# Tuning a minibinder against an Xre/MbcA/ParS-like antitoxin domain

A tryptophan, offering both a broad ring and a hydrogen-bond donor, stands out in this site on the antitoxin Xre/MbcA/ParS-like toxin-binding domain-containing protein from Microvirga.

Target: MPLNGSDREFTPYTAEKVDPLVDQAITHLERQIEQLRSLKGATPEIAMVIGKAHEIFGDLGALWLVRQNQVLQARPLDLIAQGKTDQVLQLLGQIEYGVYV

Starting 90-residue minibinder: GISKDDYISYKFEADGQVAILAYQKISGKYSLYFFAEKIPGLEELVVQDTKEEAKEEIRKLLEKLREIAKEDPDVDIKNLEKFFEEYLAQ

Modelled complex:
């Protein structure tokens, strides 16, 4: 059925095809920024955990709270929201001192 | 609480990476914690009964890190490698 098949348009990647991929990456980053912003104005409980994470991880402390943690099988922030702050503090103590708290 | 006399630890922090190696005097165990900004799926805590078992977990982690750094030029592990290799040589 091809009339002149050898010269058909063959462009595997165009702006139209890749712009949605860029938008998807942007949306992911915006979600992470929003989650980090939600740490501002923290309750005393959250502020304590942020401070402890900063002592341990430095500038990466806030990022540690909002990323999936393989040991906890959850984001630390989500566990805090579920009232499981003790599990987060226990892990931080184990990391910092090498003992379960 | 816990005092620094209750444990011995060594910390690496650079290049968006943190590794903490600790001997836990109360439990008698060795631990390794690793966290990296650019390698979110490789965060882990490992606790072992002996120094040699802890060293083996470090070797496994180094192998993973080297493979990642080979494929991703934005991942720089030179300083982390030096930190781990110095520990492994003890």
């Amino acid at each position: 059925m091809p009339l002149n098949g050898s010269d058909r348009e063959f462009t595997p990647y165009t702006a139209e095809k890749v712009d949605p991929l860029v938008d998807q990456a942007i949306t992911h980053l915006e979600r992470q920024i929003e989650q980090l912003r939600s740490l501002k104005g923290a309750t005393p409980e959250i502020a304590m955990v942020i401070g402890k994470a900063h002592e341990i991880f430095g500038d990466l402390g806030a990022l540690w709270l909002v990323r999936q943690n393989q040991v906890l099988q959850a984001r630390p922030l989500d566990l805090i929201a579920q009232g499981k702050t003790d599990q987060v503090l226990q892990l931080l103590g184990q990391i910092e001192y090498g003992v379960y708290v | 609480g816990i005092s620094k006399d209750d444990y011995i630890s060594y910390k690496f922090e650079a290049d968006g990476q943190v590794a903490i190696l600790a001997y836990q005097k109360i439990s008698g165990k060795y631990s390794l914690y690793f966290f990296a900004e650019k390698i979110p799926g490789l965060e882990e805590l490992v606790v072992q009964d002996t120094k040699e078992e802890a060293k083996e977990e470090i070797r496994k982690l180094l192998e993973k890190l080297r493979e990642i750094a080979k494929e991703d030029p934005d991942v720089d592990i030179k300083n982390l490698e030096k930190f781990f290799e110095e520990y492994l040589a003890q």

That tryptophan, target W64, meets binder Y33, F35 and E43. The structures here are computed, so every effect on binding is a prediction rather than a measurement. Each round modifies the working design, meaning the best so far.

## Round 1: V18A/E37K

V18A/E37K scores below the starting design. Binder V18 rested on target F57, while E37 touched L60 and L63 and hydrogen-bonded to R67 through its backbone. The variant cannot be placed reliably, but alanine may leave a gap, and lysine may repel R67.

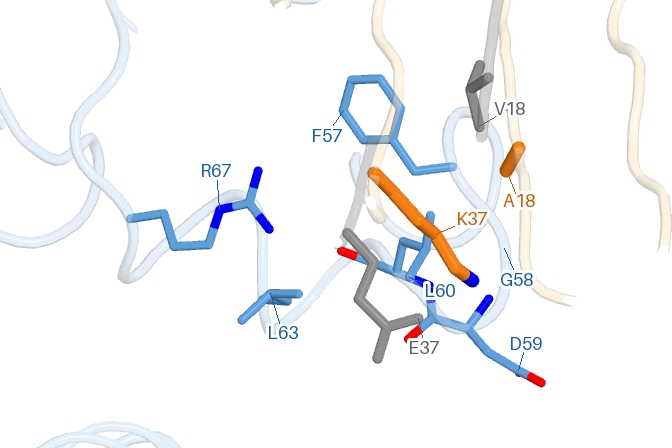
V18A/E37K overlaid on the earlier pose near target F57, L60 and R67, with old side chains gray, new ones orange and target residues blue. In every panel, a dashed line is a polar contact in that particular model; the text goes by what most predictions agree on, which may be fewer bonds.

## Round 2: Q24Y/E43K

Predicted affinity decreases with Q24Y/E43K. Binder Q24 lay against target V99, and E43 hydrogen-bonded to target W64 and N69. No dependable pose emerges; lysine cannot accept hydrogen bonds as glutamate does, and tyrosine may be too bulky.

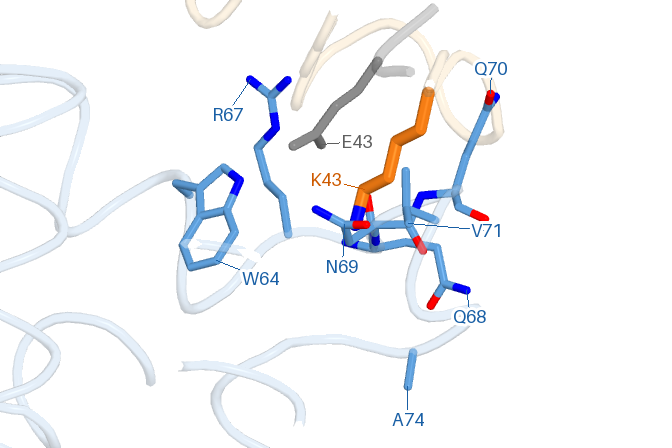
E43K overlaid on the earlier pose, near target W64 and N69.

## Round 3: F35M/E43L

F35M/E43L is a poorer predicted binder, with an uncertain pose. On binder strand 3, F35 nestled among target L60, L63, W64 and R67. Methionine gives up the flat ring and leucine the hydrogen-bonding carboxylate, and either loss could matter.

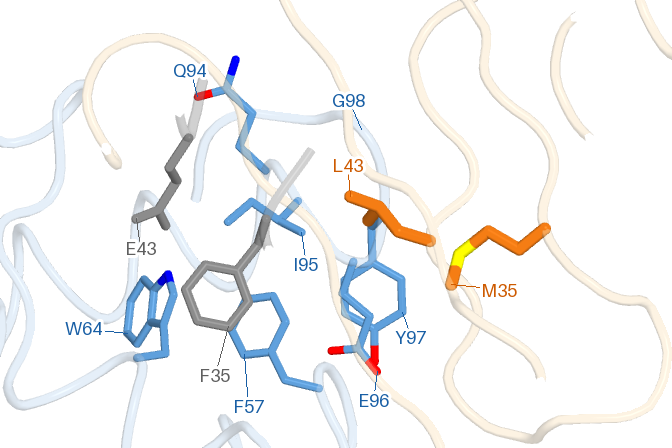
F35M/E43L on the earlier pose, with target F57, W64 and I95.

## Round 4: Y33L/L45I

Y33L/L45I comes out behind in the prediction. Binder Y33 packed against target F57 and I95 and hydrogen-bonded to W64, while binder L45 touched Q94. The new contacts are unresolved, though leucine plausibly cannot cover both of tyrosine's jobs.

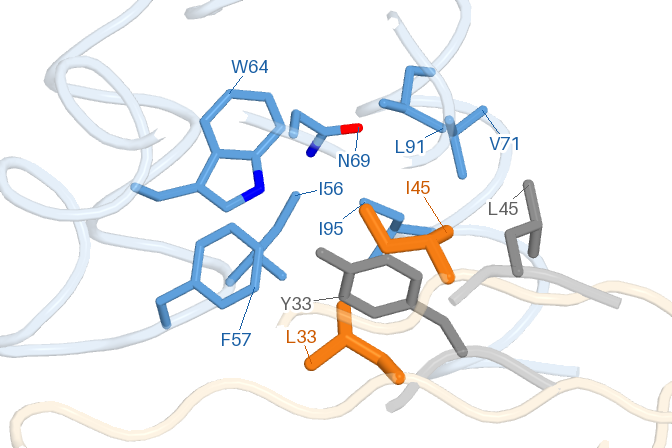
Y33L/L45I with target F57, W64 and I95.

## Round 5: F35Y/I39V

F35Y/I39V is inferior by the score and has no trustworthy pose. The added hydroxyl may fit poorly beside target L60 and L63. Binder I39 only grazed target R67, but shortening it could still affect its loop.

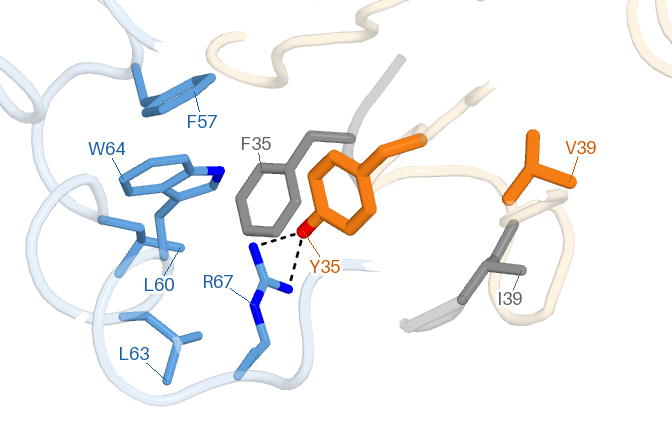
F35Y/I39V with target L60, L63, W64 and R67.

## Round 6: Q24N/E86D

With Q24N/E86D, predicted affinity increases greatly, and this becomes the working design. Where Q24 simply touched target V99 from strand 2, N24 hydrogen-bonds to the target Y97 backbone and lies against G98, V99 and Y100. Binder position 86, on helix 2, makes no lasting contact either way.

Elsewhere, binder K11 gains a hydrogen bond to the target E55 backbone, I20 reaches target I95 and I26 reaches target Y100, although E43 lets go of W64 and N69. The shorter amide may let the target's tail settle closer, but neither substitution is tested alone.

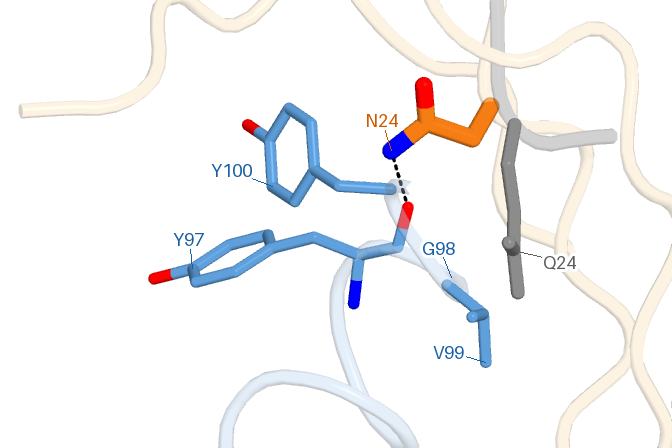
Q24N with target Y97, G98, V99 and Y100.

## Round 7: F35H/V47I

F35H/V47I scores far below the working design. H35 touches and hydrogen-bonds to target R67 but loses phenylalanine's packing against F57, L60, L63 and W64. I47 keeps valine's contact with target V99. Binder Y33 also loses its hydrogen bonds, and new contacts elsewhere apparently do not compensate. Histidine is probably too polar for this patch.

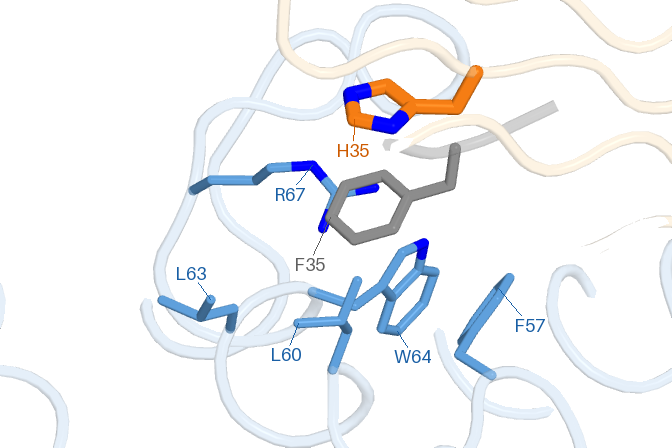
F35H with target F57, L60, L63, W64 and R67.

## Round 8: P40M/G41L

P40M/G41L is a much poorer predicted binder. In this binder loop, M40 leans on target R67, which proline only brushed, but L41 loses glycine's backbone hydrogen bond to target Q70. Binder E44 picks up N69 and Q70, suggesting that the loop rearranges without its proline and glycine.

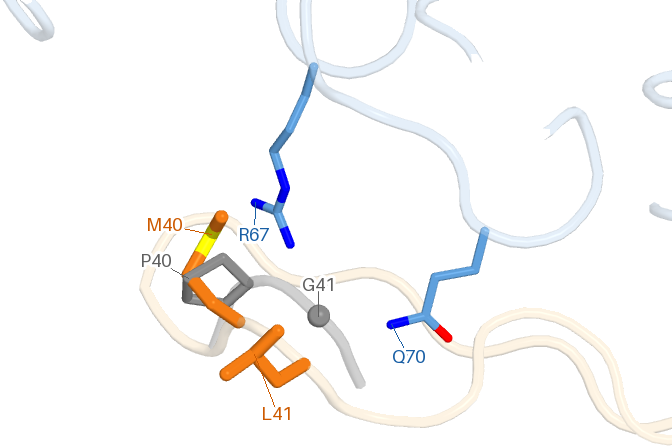
P40M/G41L with target R67 and Q70.

## Round 9: I2P/I26K

I2P/I26K scores about level with the working design and is not kept. Like the isoleucines they replace, P2 touches target Y97 and Y100, and K26 touches Y100. Proline's ring and lysine's carbon chain seem adequate in these loops, although binder K29 loses target V101.

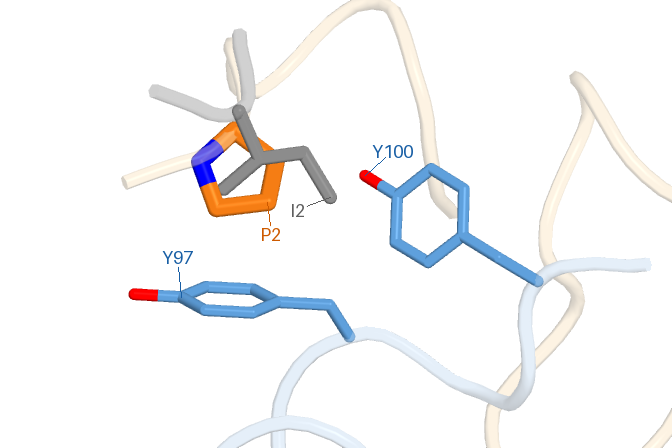
I2P with target Y97 and Y100.

## Round 10: A22V/S31T

A22V/S31T comes out ahead in the prediction and becomes the working design. Binder A22 and S31, on strands 2 and 3, only skimmed the target. Now V22 presses against target Y97 and G98, and T31 against G98 and V99. These slightly larger, beta-branched residues suit strands and may fill space beside the glycine. Binder E43 also regains target N69, while a few contacts lapse, including binder F35 with F57.

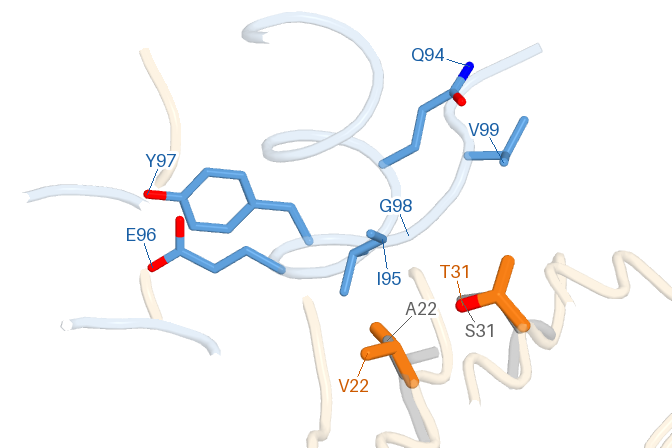
A22V/S31T with target Y97, G98 and V99.

## Round 11: F35M/V47T

Predicted affinity decreases sharply with F35M/V47T, and no convincing pose remains. The pair removes the ring beside target W64 and puts a hydroxyl where binder V47 met target V99, possibly weakening both hydrophobic patches.

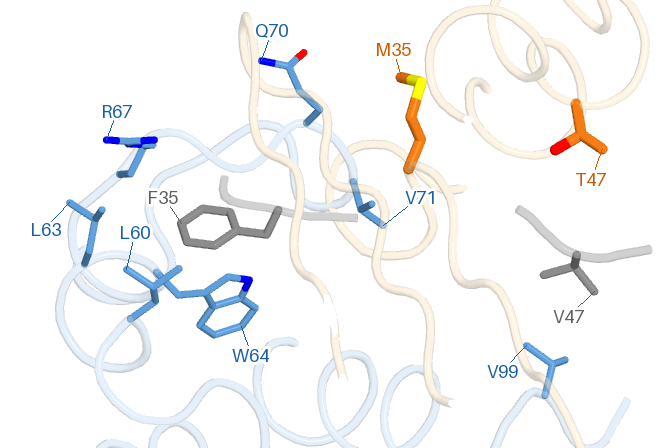
F35M/V47T on the earlier pose, with target L63, W64 and V99.

## Round 12: V47T/E71K

V47T/E71K is far inferior by the score. On strand 4, T47 no longer holds target V99, and binder I2, N24 and I26 all lose target Y100. Threonine has valine's shape, so polarity is a plausible cause. Binder position 71, on helix 1, has no persistent contact before or after, but its charge reversal could contribute.

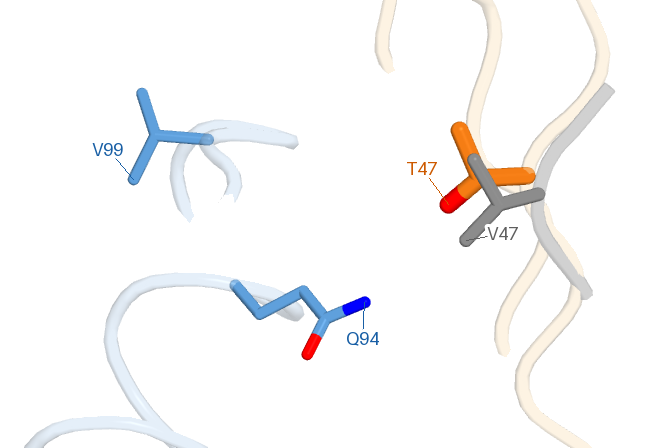
V47T with target Q94 and V99.

## Round 13: D5N/F84L

D5N/F84L falls far behind in the prediction and cannot be positioned with confidence. Neither original binder residue steadily touched the target, so contacts do not explain this. F84, on helix 2, might support the binder's fold.

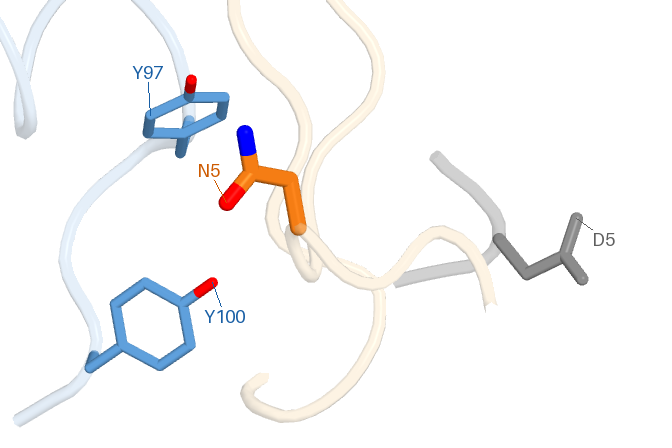
D5N on the earlier pose, with target Y97 and Y100.

## Round 14: E13L/F35M

E13L/F35M scores far below the working design, with no settled pose. On strand 1, E13 only brushed target F57, G58 and D59. Losing the F35 ring is again a suspect, though leucine may also be ill suited near the charged D59.

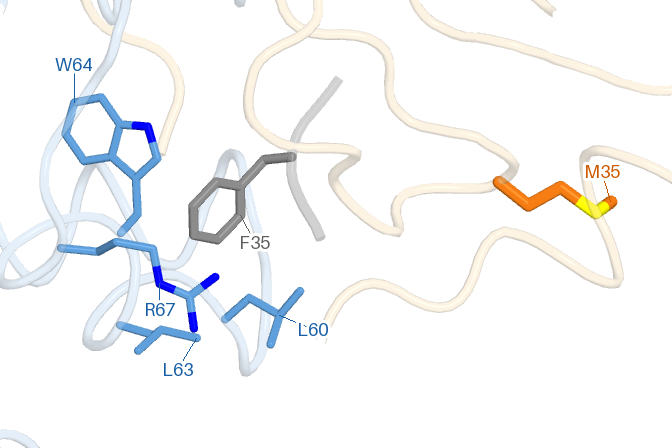
F35M on the earlier pose, with target L60, L63, W64 and R67.

## Round 15: E13L/T31S

E13L/T31S makes a far poorer predicted binder whose placement is unclear. Serine removes a methyl group where binder T31 met target G98 and V99. Since E13L is also present, the drop cannot be pinned on that reversion.

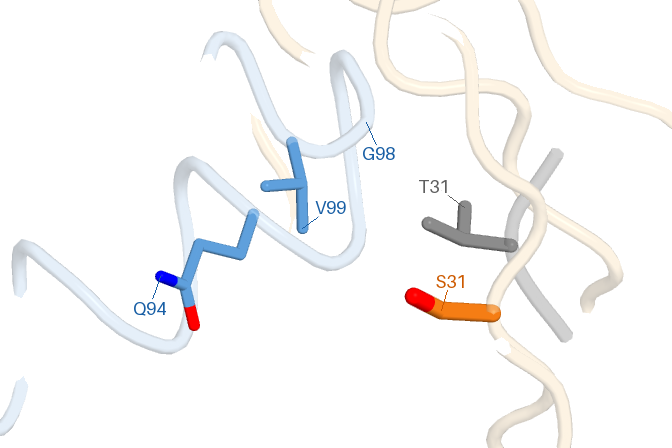
T31S on the earlier pose, with target Q94, G98 and V99.

## Round 16: N24D/F35E

For N24D/F35E, predicted affinity decreases steeply, and the pose is unreliable. Aspartate lacks the amide donor that N24 may offer the target Y97 backbone. Glutamate puts a charge beside target L60, L63 and W64, a cost that nearby R67 may not offset.

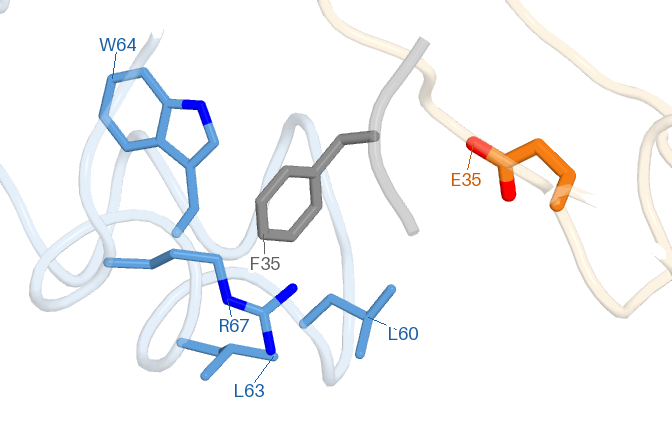
F35E on the earlier pose, with target L60, L63, W64 and R67.

## What this target wants from a binder

The best design comes from round 10. It carries A22V/Q24N/S31T/E86D, scores far above the start and has a confidently predicted interface.

Final sequence: GISKDDYISYKFEADGQVAILVYNKISGKYTLYFFAEKIPGLEELVVQDTKEEAKEEIRKLLEKLREIAKEDPDVDIKNLEKFFEDYLAQ

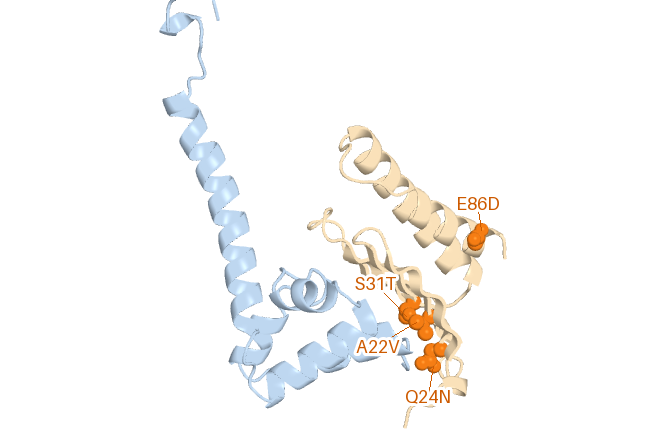
The final complex, with the target pale blue, the binder pale orange and side chains that differ from the start as orange spheres.

Against the target's helices, the predictions favor aromatic residues: binder F35 among L60, L63, W64 and R67, and binder Y33 against F57 and I95, with a hydrogen bond to W64. Binder V18 and I20 extend this hydrophobic surface. Every variant replacing F35 or Y33 scores lower, though each carries a second substitution.

Along the target's tail, Y97 to Y100, they favor compact side chains: asparagine at binder position 24 to bond with the backbone, beta-branched residues at 22 and 31, and nonpolar valine at 47. Binder positions 2 and 26 appear more tolerant.

Around the edges, the favored design hydrogen-bonds through binder K11 to the target E55 and I56 backbones, through the A36 and E37 backbones to target R67, and through E43 to target N69 and Q70. The predictions argue against adding polarity to the hydrophobic contacts, replacing the binder's P40 and G41 with bulky residues, or assuming that positions away from the interface are free to change.